# Designing a minibinder against a DUF2237 protein

The target was a bacterial DUF2237 domain-containing protein.

Target sequence: MKQNLLGEPLQTCSHMPLTGFYRDGLCRTDEHDRGRHVVCAQMTEHFLDFSKAQGNDLSTPIQPHFPGLKPGDFWCLCALRWIEAYQAGLAPKIRFAATDQALLQYIDMASLRPYALDIN

Starting binder sequence: QTEAEKQQKQLVKAFKNFLKLMKKYNQPKEDIKEFKSAIKQLKKAKTLEEYNAAYEEARKITH

The two are predicted to dock like this:
Amino acid sequence: MKQNLLGEPLQTCSHMPLTGFYRDGLCRTDEHDRGRHVVCAQMTEHFLDFSKAQGNDLSTPIQPHFPGLKPGDFWCLCALRWIEAYQAGLAPKIRFAATDQALLQYIDMASLRPYALDIN
Amino acid sequence: QTEAEKQQKQLVKAFKNFLKLMKKYNQPKEDIKEFKSAIKQLKKAKTLEEYNAAYEEARKITH
């Protein structure tokens, strides 16, 4: 079982909308997931607008394959897309328990901690 | 433009912008090469079957 940012078994990110590279609700990754869909993030209007401006429109449905996201939805973001938003000051907050520890290959825990929805 | 053609253009844009991120963050050359190939396949899609295959590759990168 993949481990999350807390060193525990990875928890489900979302089934509604159904997310994950394998569309199983888990932000887990392997050698087939070139996008590294590891970041369980809660969508905000600001992030969705930013992502659209960067060419990754997550708001518009692509039926039947992609539902389009609204503020409040949880989604497994590609690591580099979250990092892009982080550098711009627009990164959404993340659920650590549902985020694969592989994200630590890109950014350290101290930088991530202010974005946590589920730690004290 | 048809809805499929609009979605194709949207996905090509997403691929190209993600490729820029991969280069910026020094991702492995082989991964960059594969993403370039995925962009090429998406741009070349002319049939519904080719488009659906290209969408599944784009989904792996952008969604």

All structures and interface effects described here were predicted by computer, not measured.

## 1. Y25D and T62V

Binder Y25, in helix 1, rested against target L80 and I83, while T62, in the terminal loop, grazed target N56 and L58. The mutant ranked worse, so the starting design remained the template.

D25 kept only target L80, and V62 brushed target H37 and C78. Aspartate probably suited the hydrophobic patch poorly, though either replacement could have been responsible.

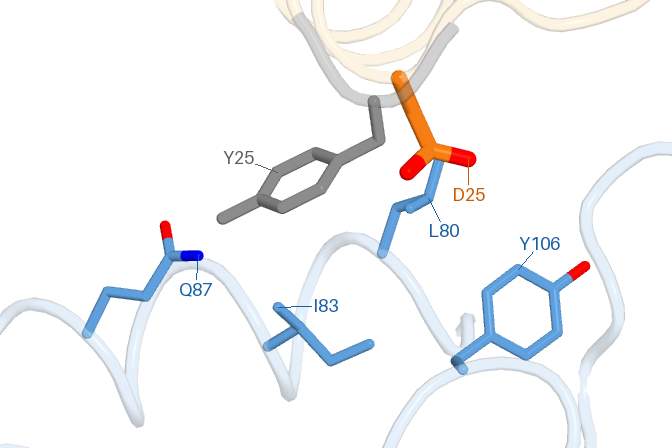
Y25D near target L80 and I83, with the old side chain gray, the new one orange and target residues blue. In every panel, a dashed line is a polar contact in that particular model; the description keeps to bonds found in a majority of the models.

## 2. N17D and T62Y

In helix 1, binder N17 hydrogen-bonded to the backbone of target Q54; T62 lay loosely beside target N56 and L58. Computed binding went down.

Y62 reached target I62, but D17 lost the hydrogen bond. Aspartate lacks asparagine's amide donor, which may have contributed.

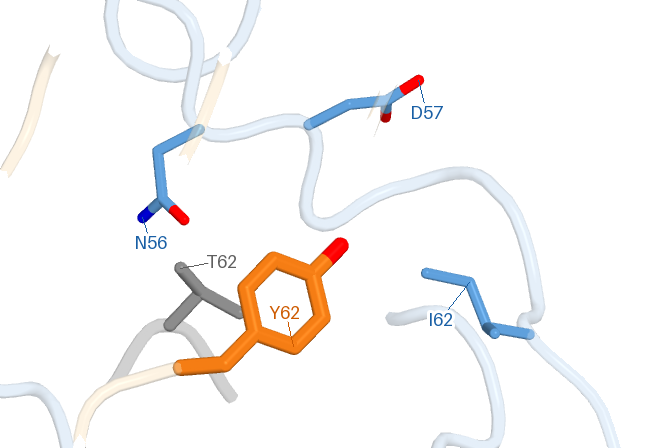
T62Y with target N56, D57 and I62.

## 3. F18Y and T62N

Binder F18, in helix 1, nestled against target G35, C78, L80 and R81, whereas T62 made only glancing contacts. The ranking hardly moved, and the template stayed.

Y18 retained target L80 and R81, and N62 remained loosely engaged. Keeping an aromatic ring at 18 apparently preserved enough packing.

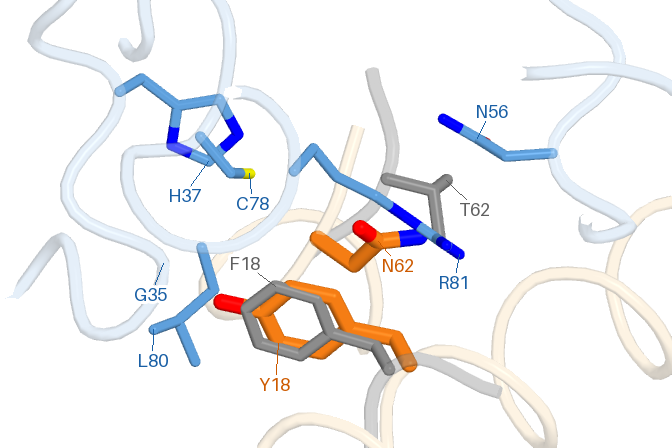
F18Y and T62N with target H37, C78, L80 and R81.

## 4. K60I

Binder K60, in helix 3, leaned on target F21, and its backbone hydrogen-bonded to target H37. The replacement was expected to enhance affinity, and the mutant became the template.

I60 lay against target R34 instead. Isoleucine may have suited arginine's hydrocarbon stem while removing a positive charge nearby, although the contacts alone did not explain the gain.

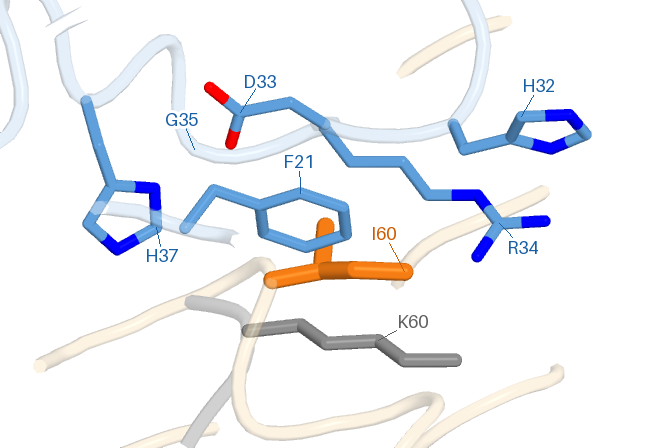
K60I with target F21, R34 and H37.

## 5. L21D, F35Q and Y55Q

Binder L21 (helix 1) contacted target L80, R81 and E84, F35 (helix 2) met target R34, and Y55 (helix 3) met target H65. Computed binding fell sharply.

D21 merely skimmed target Q87, Q35 had no steady partner, and Q55 grazed target G55. The lost packing probably mattered, but the blame could not be divided.

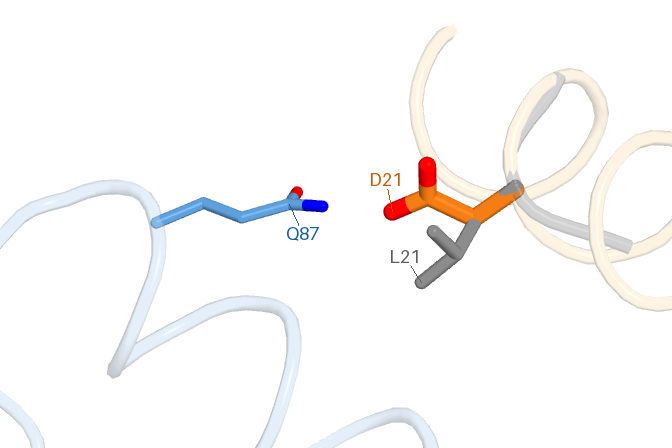
L21D and target Q87, with the old binder laid onto the new pose.

## 6. I61F and H63L

Binder I61, in helix 3, lightly touched target G35, H37 and C78, and the terminal H63 rested on target F66. This mutant ranked better and was carried forward.

The backbone of F61 hydrogen-bonded to target R81. L63 kept target F66 and made backbone hydrogen bonds to target N56 and W75. The hydrophobic pair may have seated the binder's tail more snugly.

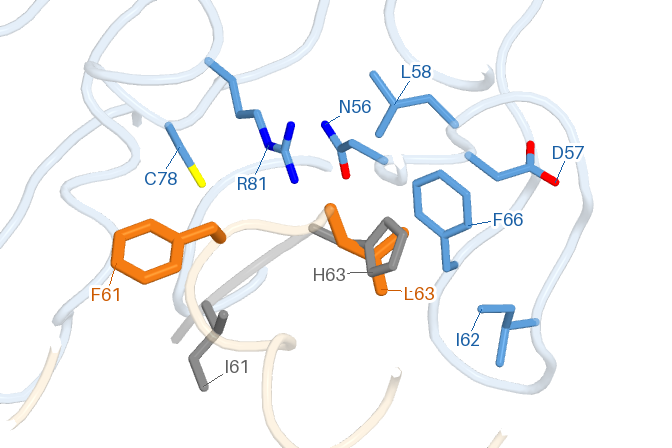
I61F and H63L with target N56, F66 and R81.

## 7. Y25E and E34N

Binder Y25 now covered target L80, I83 and Y106, while E34, in helix 2, formed a salt bridge with target R34. The pair was expected to reduce affinity greatly.

The pose shifted, E25 held only target L80, and N34 lacked a steady contact. Losing both a ring and a charge pair was the likely cause.

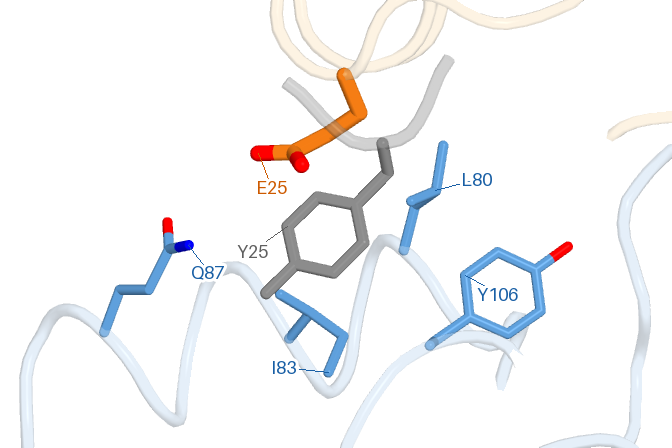
Y25E with target L80, I83 and Y106.

## 8. L21V and T62Y

Binder L21 sat against target L80, I83 and E84. T62 touched target N56, with a backbone hydrogen bond to target H37. The mutant ranked far worse.

V21 reached only target L80, and Y62 exchanged the bond to target H37 for one to target N56. Valine was probably too short, though tyrosine's bulk may also have hurt.

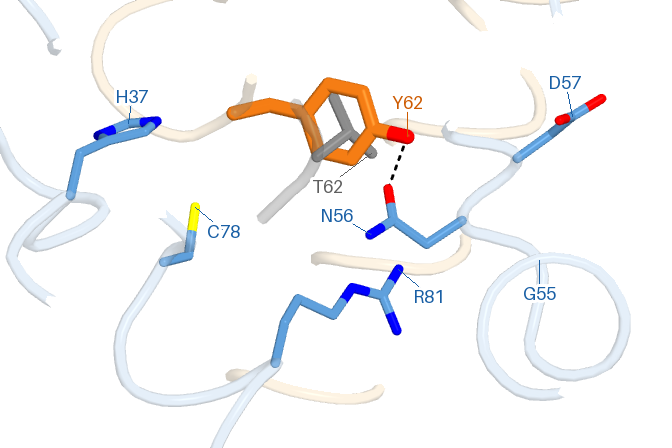
T62Y with target H37, N56 and R81.

## 9. F18S and K24H

Binder F18 pressed against target L80, R81 and E84; K24, further along helix 1, just reached target Q87. Computed binding dropped steeply.

S18 hydrogen-bonded to target R81, H24 had no steady partner, and the binder shifted, losing its salt bridge from E34. A small polar group probably could not substitute for the ring's packing.

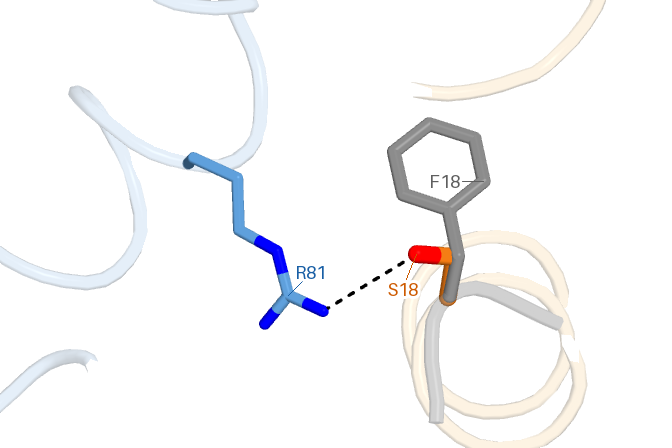
F18S and target R81, with the old binder laid onto the new pose.

## 10. F18T and Y25I

Both binder rings touched target L80, with F18 also meeting target R81 and E84, and Y25 meeting target I83 and Y106. The result ranked far below the template.

The mutant could not be placed reliably, so its contacts were unknown. Removing both rings plausibly left helix 1 without enough anchoring.

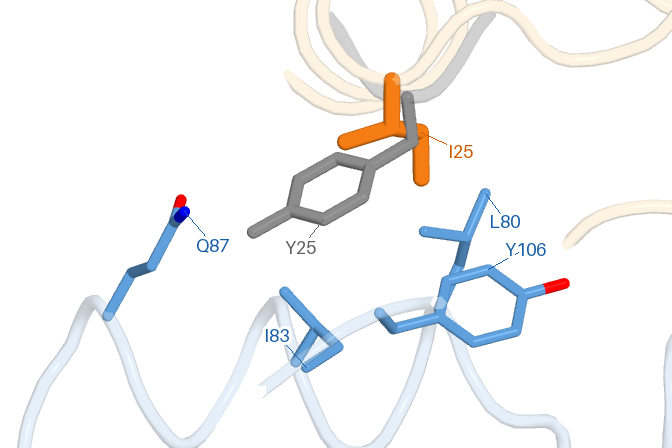
Y25I near target L80, I83 and Y106, with the mutant laid onto the earlier design's pose.

## 11. I60V

Binder I60 rested against target R34. Shortening it by one carbon was expected to reduce affinity.

V60 touched target F21 and formed backbone hydrogen bonds with target R34 and G35. These apparently did not offset the lost packing against the arginine in this template.

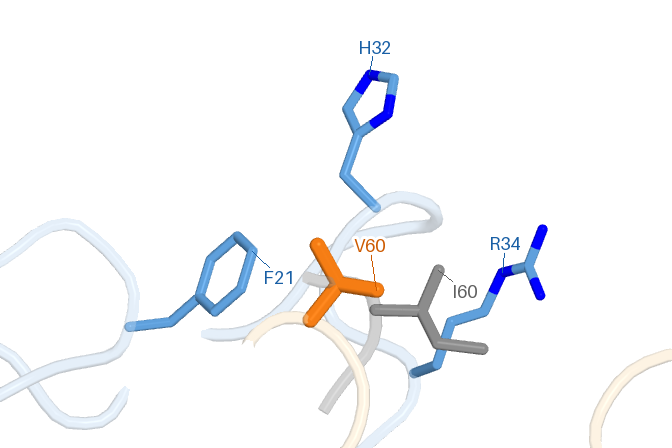
I60V with target F21 and R34, the old binder laid onto the new pose.

## 12. I60K, T62S and L63H

Binder I60 contacted target R34, T62 met target H37 and N56, and L63 engaged target N56, F66 and W75. Computed binding declined.

In a shifted pose, K60 bonded through its backbone to target R34 and G35, and S62 made only faint contacts. H63 kept target F66 but moved its backbone bonding to target R23. The tail may have fitted less well, though no single replacement was implicated.

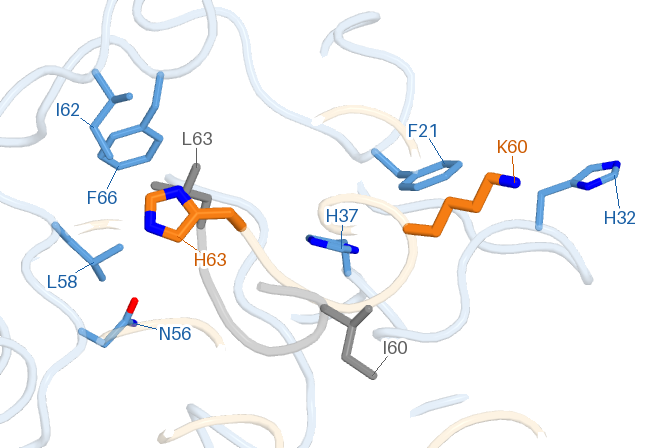
I60K and L63H with target F21, N56 and F66.

## 13. Y25F, I60K and T62A

Binder Y25 lay across target L80, I83 and Y106, I60 against target R34, and T62 beside target H37 and N56. Computed binding went up, making this mutant the template.

F25 covered target L80, I83 and Q87, K60 made backbone hydrogen bonds with target R34 and G35, and A62 had little contact. The pose shifted, letting binder Q7 and Q10 hydrogen-bond to the backbones of target Q63 and D57, respectively. The gain may have come from this reseating of helix 1. It also suggested that isoleucine at 60 was not essential.

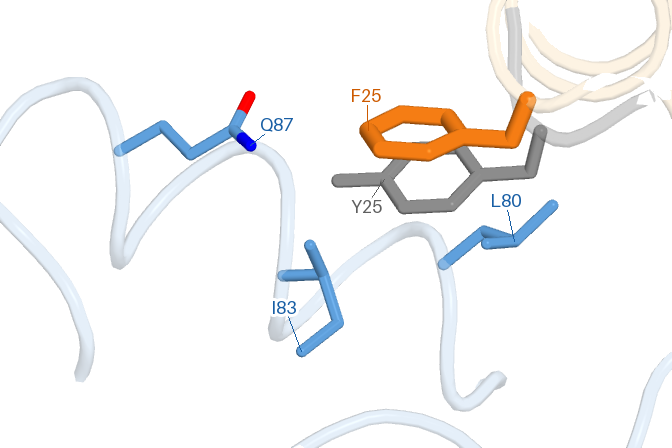
Y25F with target L80, I83 and Q87, the old binder laid onto the new pose.

## 14. K13S, K60F and L63H

Binder K13, in helix 1, touched target G55. K60 bonded to the backbone of target R34 and G35, and L63 engaged target R23 and F66. Predicted affinity was essentially unchanged, and the template was kept.

S13 lost its contact, F60 lay against target R34, and H63 added hydrogen bonds to target N56, D57 and W75. The pose moved, breaking the bonds from binder Q7 and Q10, so gains and losses perhaps cancelled.

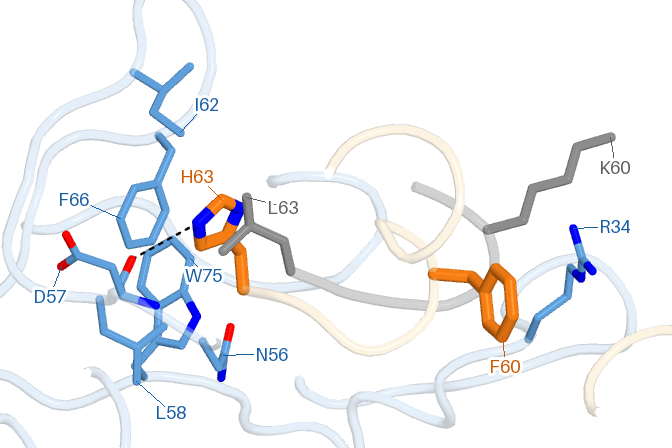
K60F and L63H with target R34, D57, F66 and W75.

## 15. L21F and Q27Y

Binder L21 fitted against target L80, R81 and E84, and Q27, in the loop after helix 1, touched target L80. A large reduction in affinity was expected.

Both new rings kept those partners, but binder Q7 lost its packing against target I62, and Q10 let go of target D57. The added bulk may have disturbed helix 1.

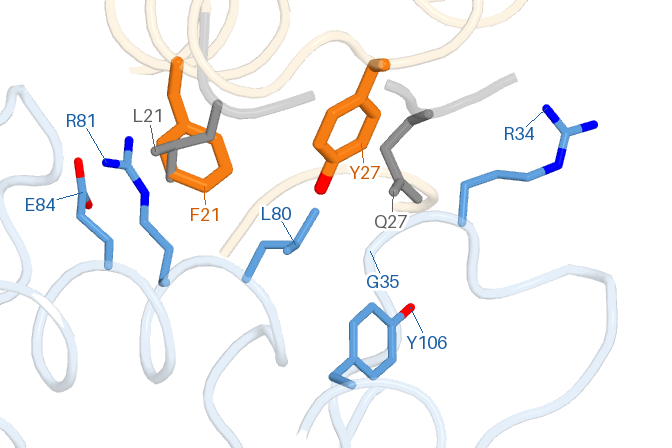
L21F and Q27Y with target L80, R81 and E84.

## 16. I32V

Binder I32, in helix 2, had no steady contact with the target. The mutant ranked about level with the template and was not adopted.

V32 likewise stayed clear of the target, which probably explained the tolerance.

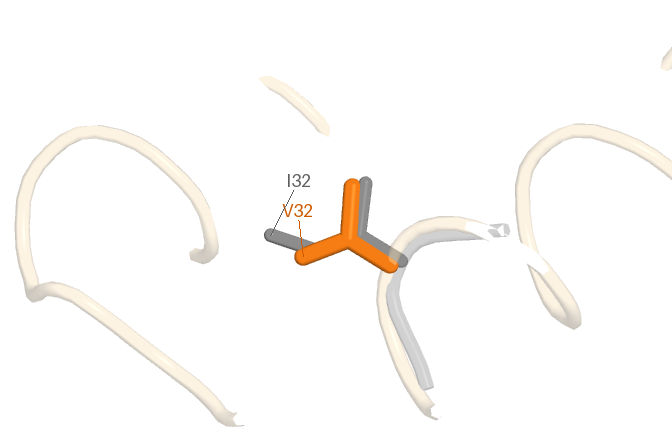
I32V, with no target residue close enough to be drawn.

## 17. L21F

Binder L21, against target L80, R81 and E84, was now replaced alone. Computed binding went down by a wide margin.

F21 kept the same partners, and binder Q7 and Q10 again lost their hold on target I62 and D57. This replacement was therefore sufficient for a large predicted loss, probably because the ring was too bulky for the helix to settle properly.

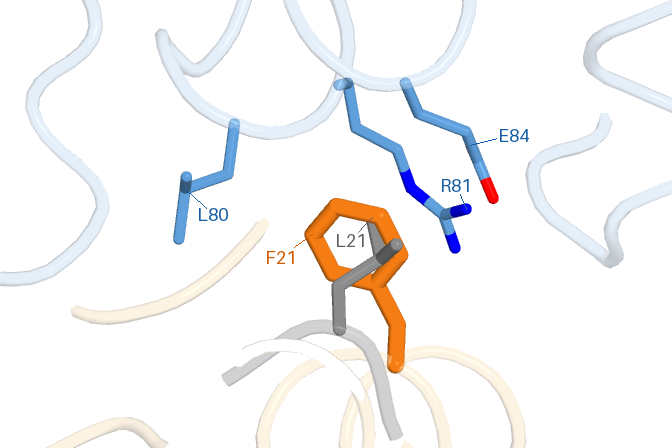
L21F with target L80, R81 and E84.

## What the predictions favored

The best design was mutant 13, which ranked far better than the start and had a confidently predicted interface. It carried Y25F, I61F, T62A and H63L, with position 60 back to lysine.

Final binder sequence: QTEAEKQQKQLVKAFKNFLKLMKKFNQPKEDIKEFKSAIKQLKKAKTLEEYNAAYEEARKFAL

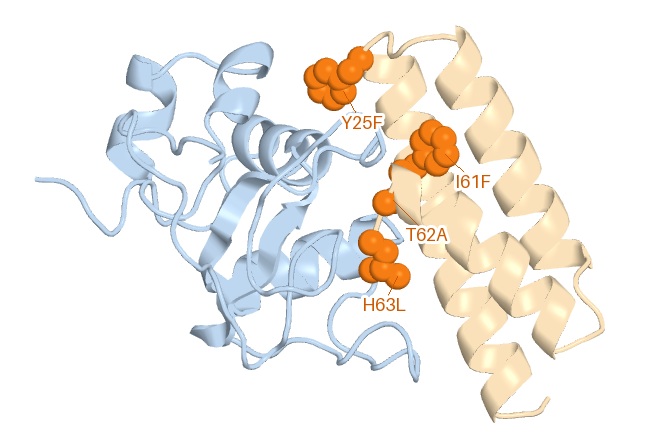
The final complex, with the target pale blue, the binder pale orange and side chains that differ from the start as orange spheres.

The predictions favored a hydrophobic face on binder helix 1 against target L80, R81, I83 and E84: aromatic rings at 18 and 25, with leucine between them at 21. Binder Q7, Q10 and N17 supplied amide hydrogen bonds to the target backbone, while D31 and E34 paired with target R34.

At the binder's tail, the favored combination was F61 against target R34, a small residue at 62 and L63 against target F66, though none was tested alone. The preference at 60 seemed to depend on its surroundings.

The clearest thing to avoid was phenylalanine at binder position 21. Mutants also ranked worse with aspartate or valine at 21, no ring at 18 or 25, aspartate at 17, asparagine at 34 or tyrosine at 62, but each of these came with other replacements.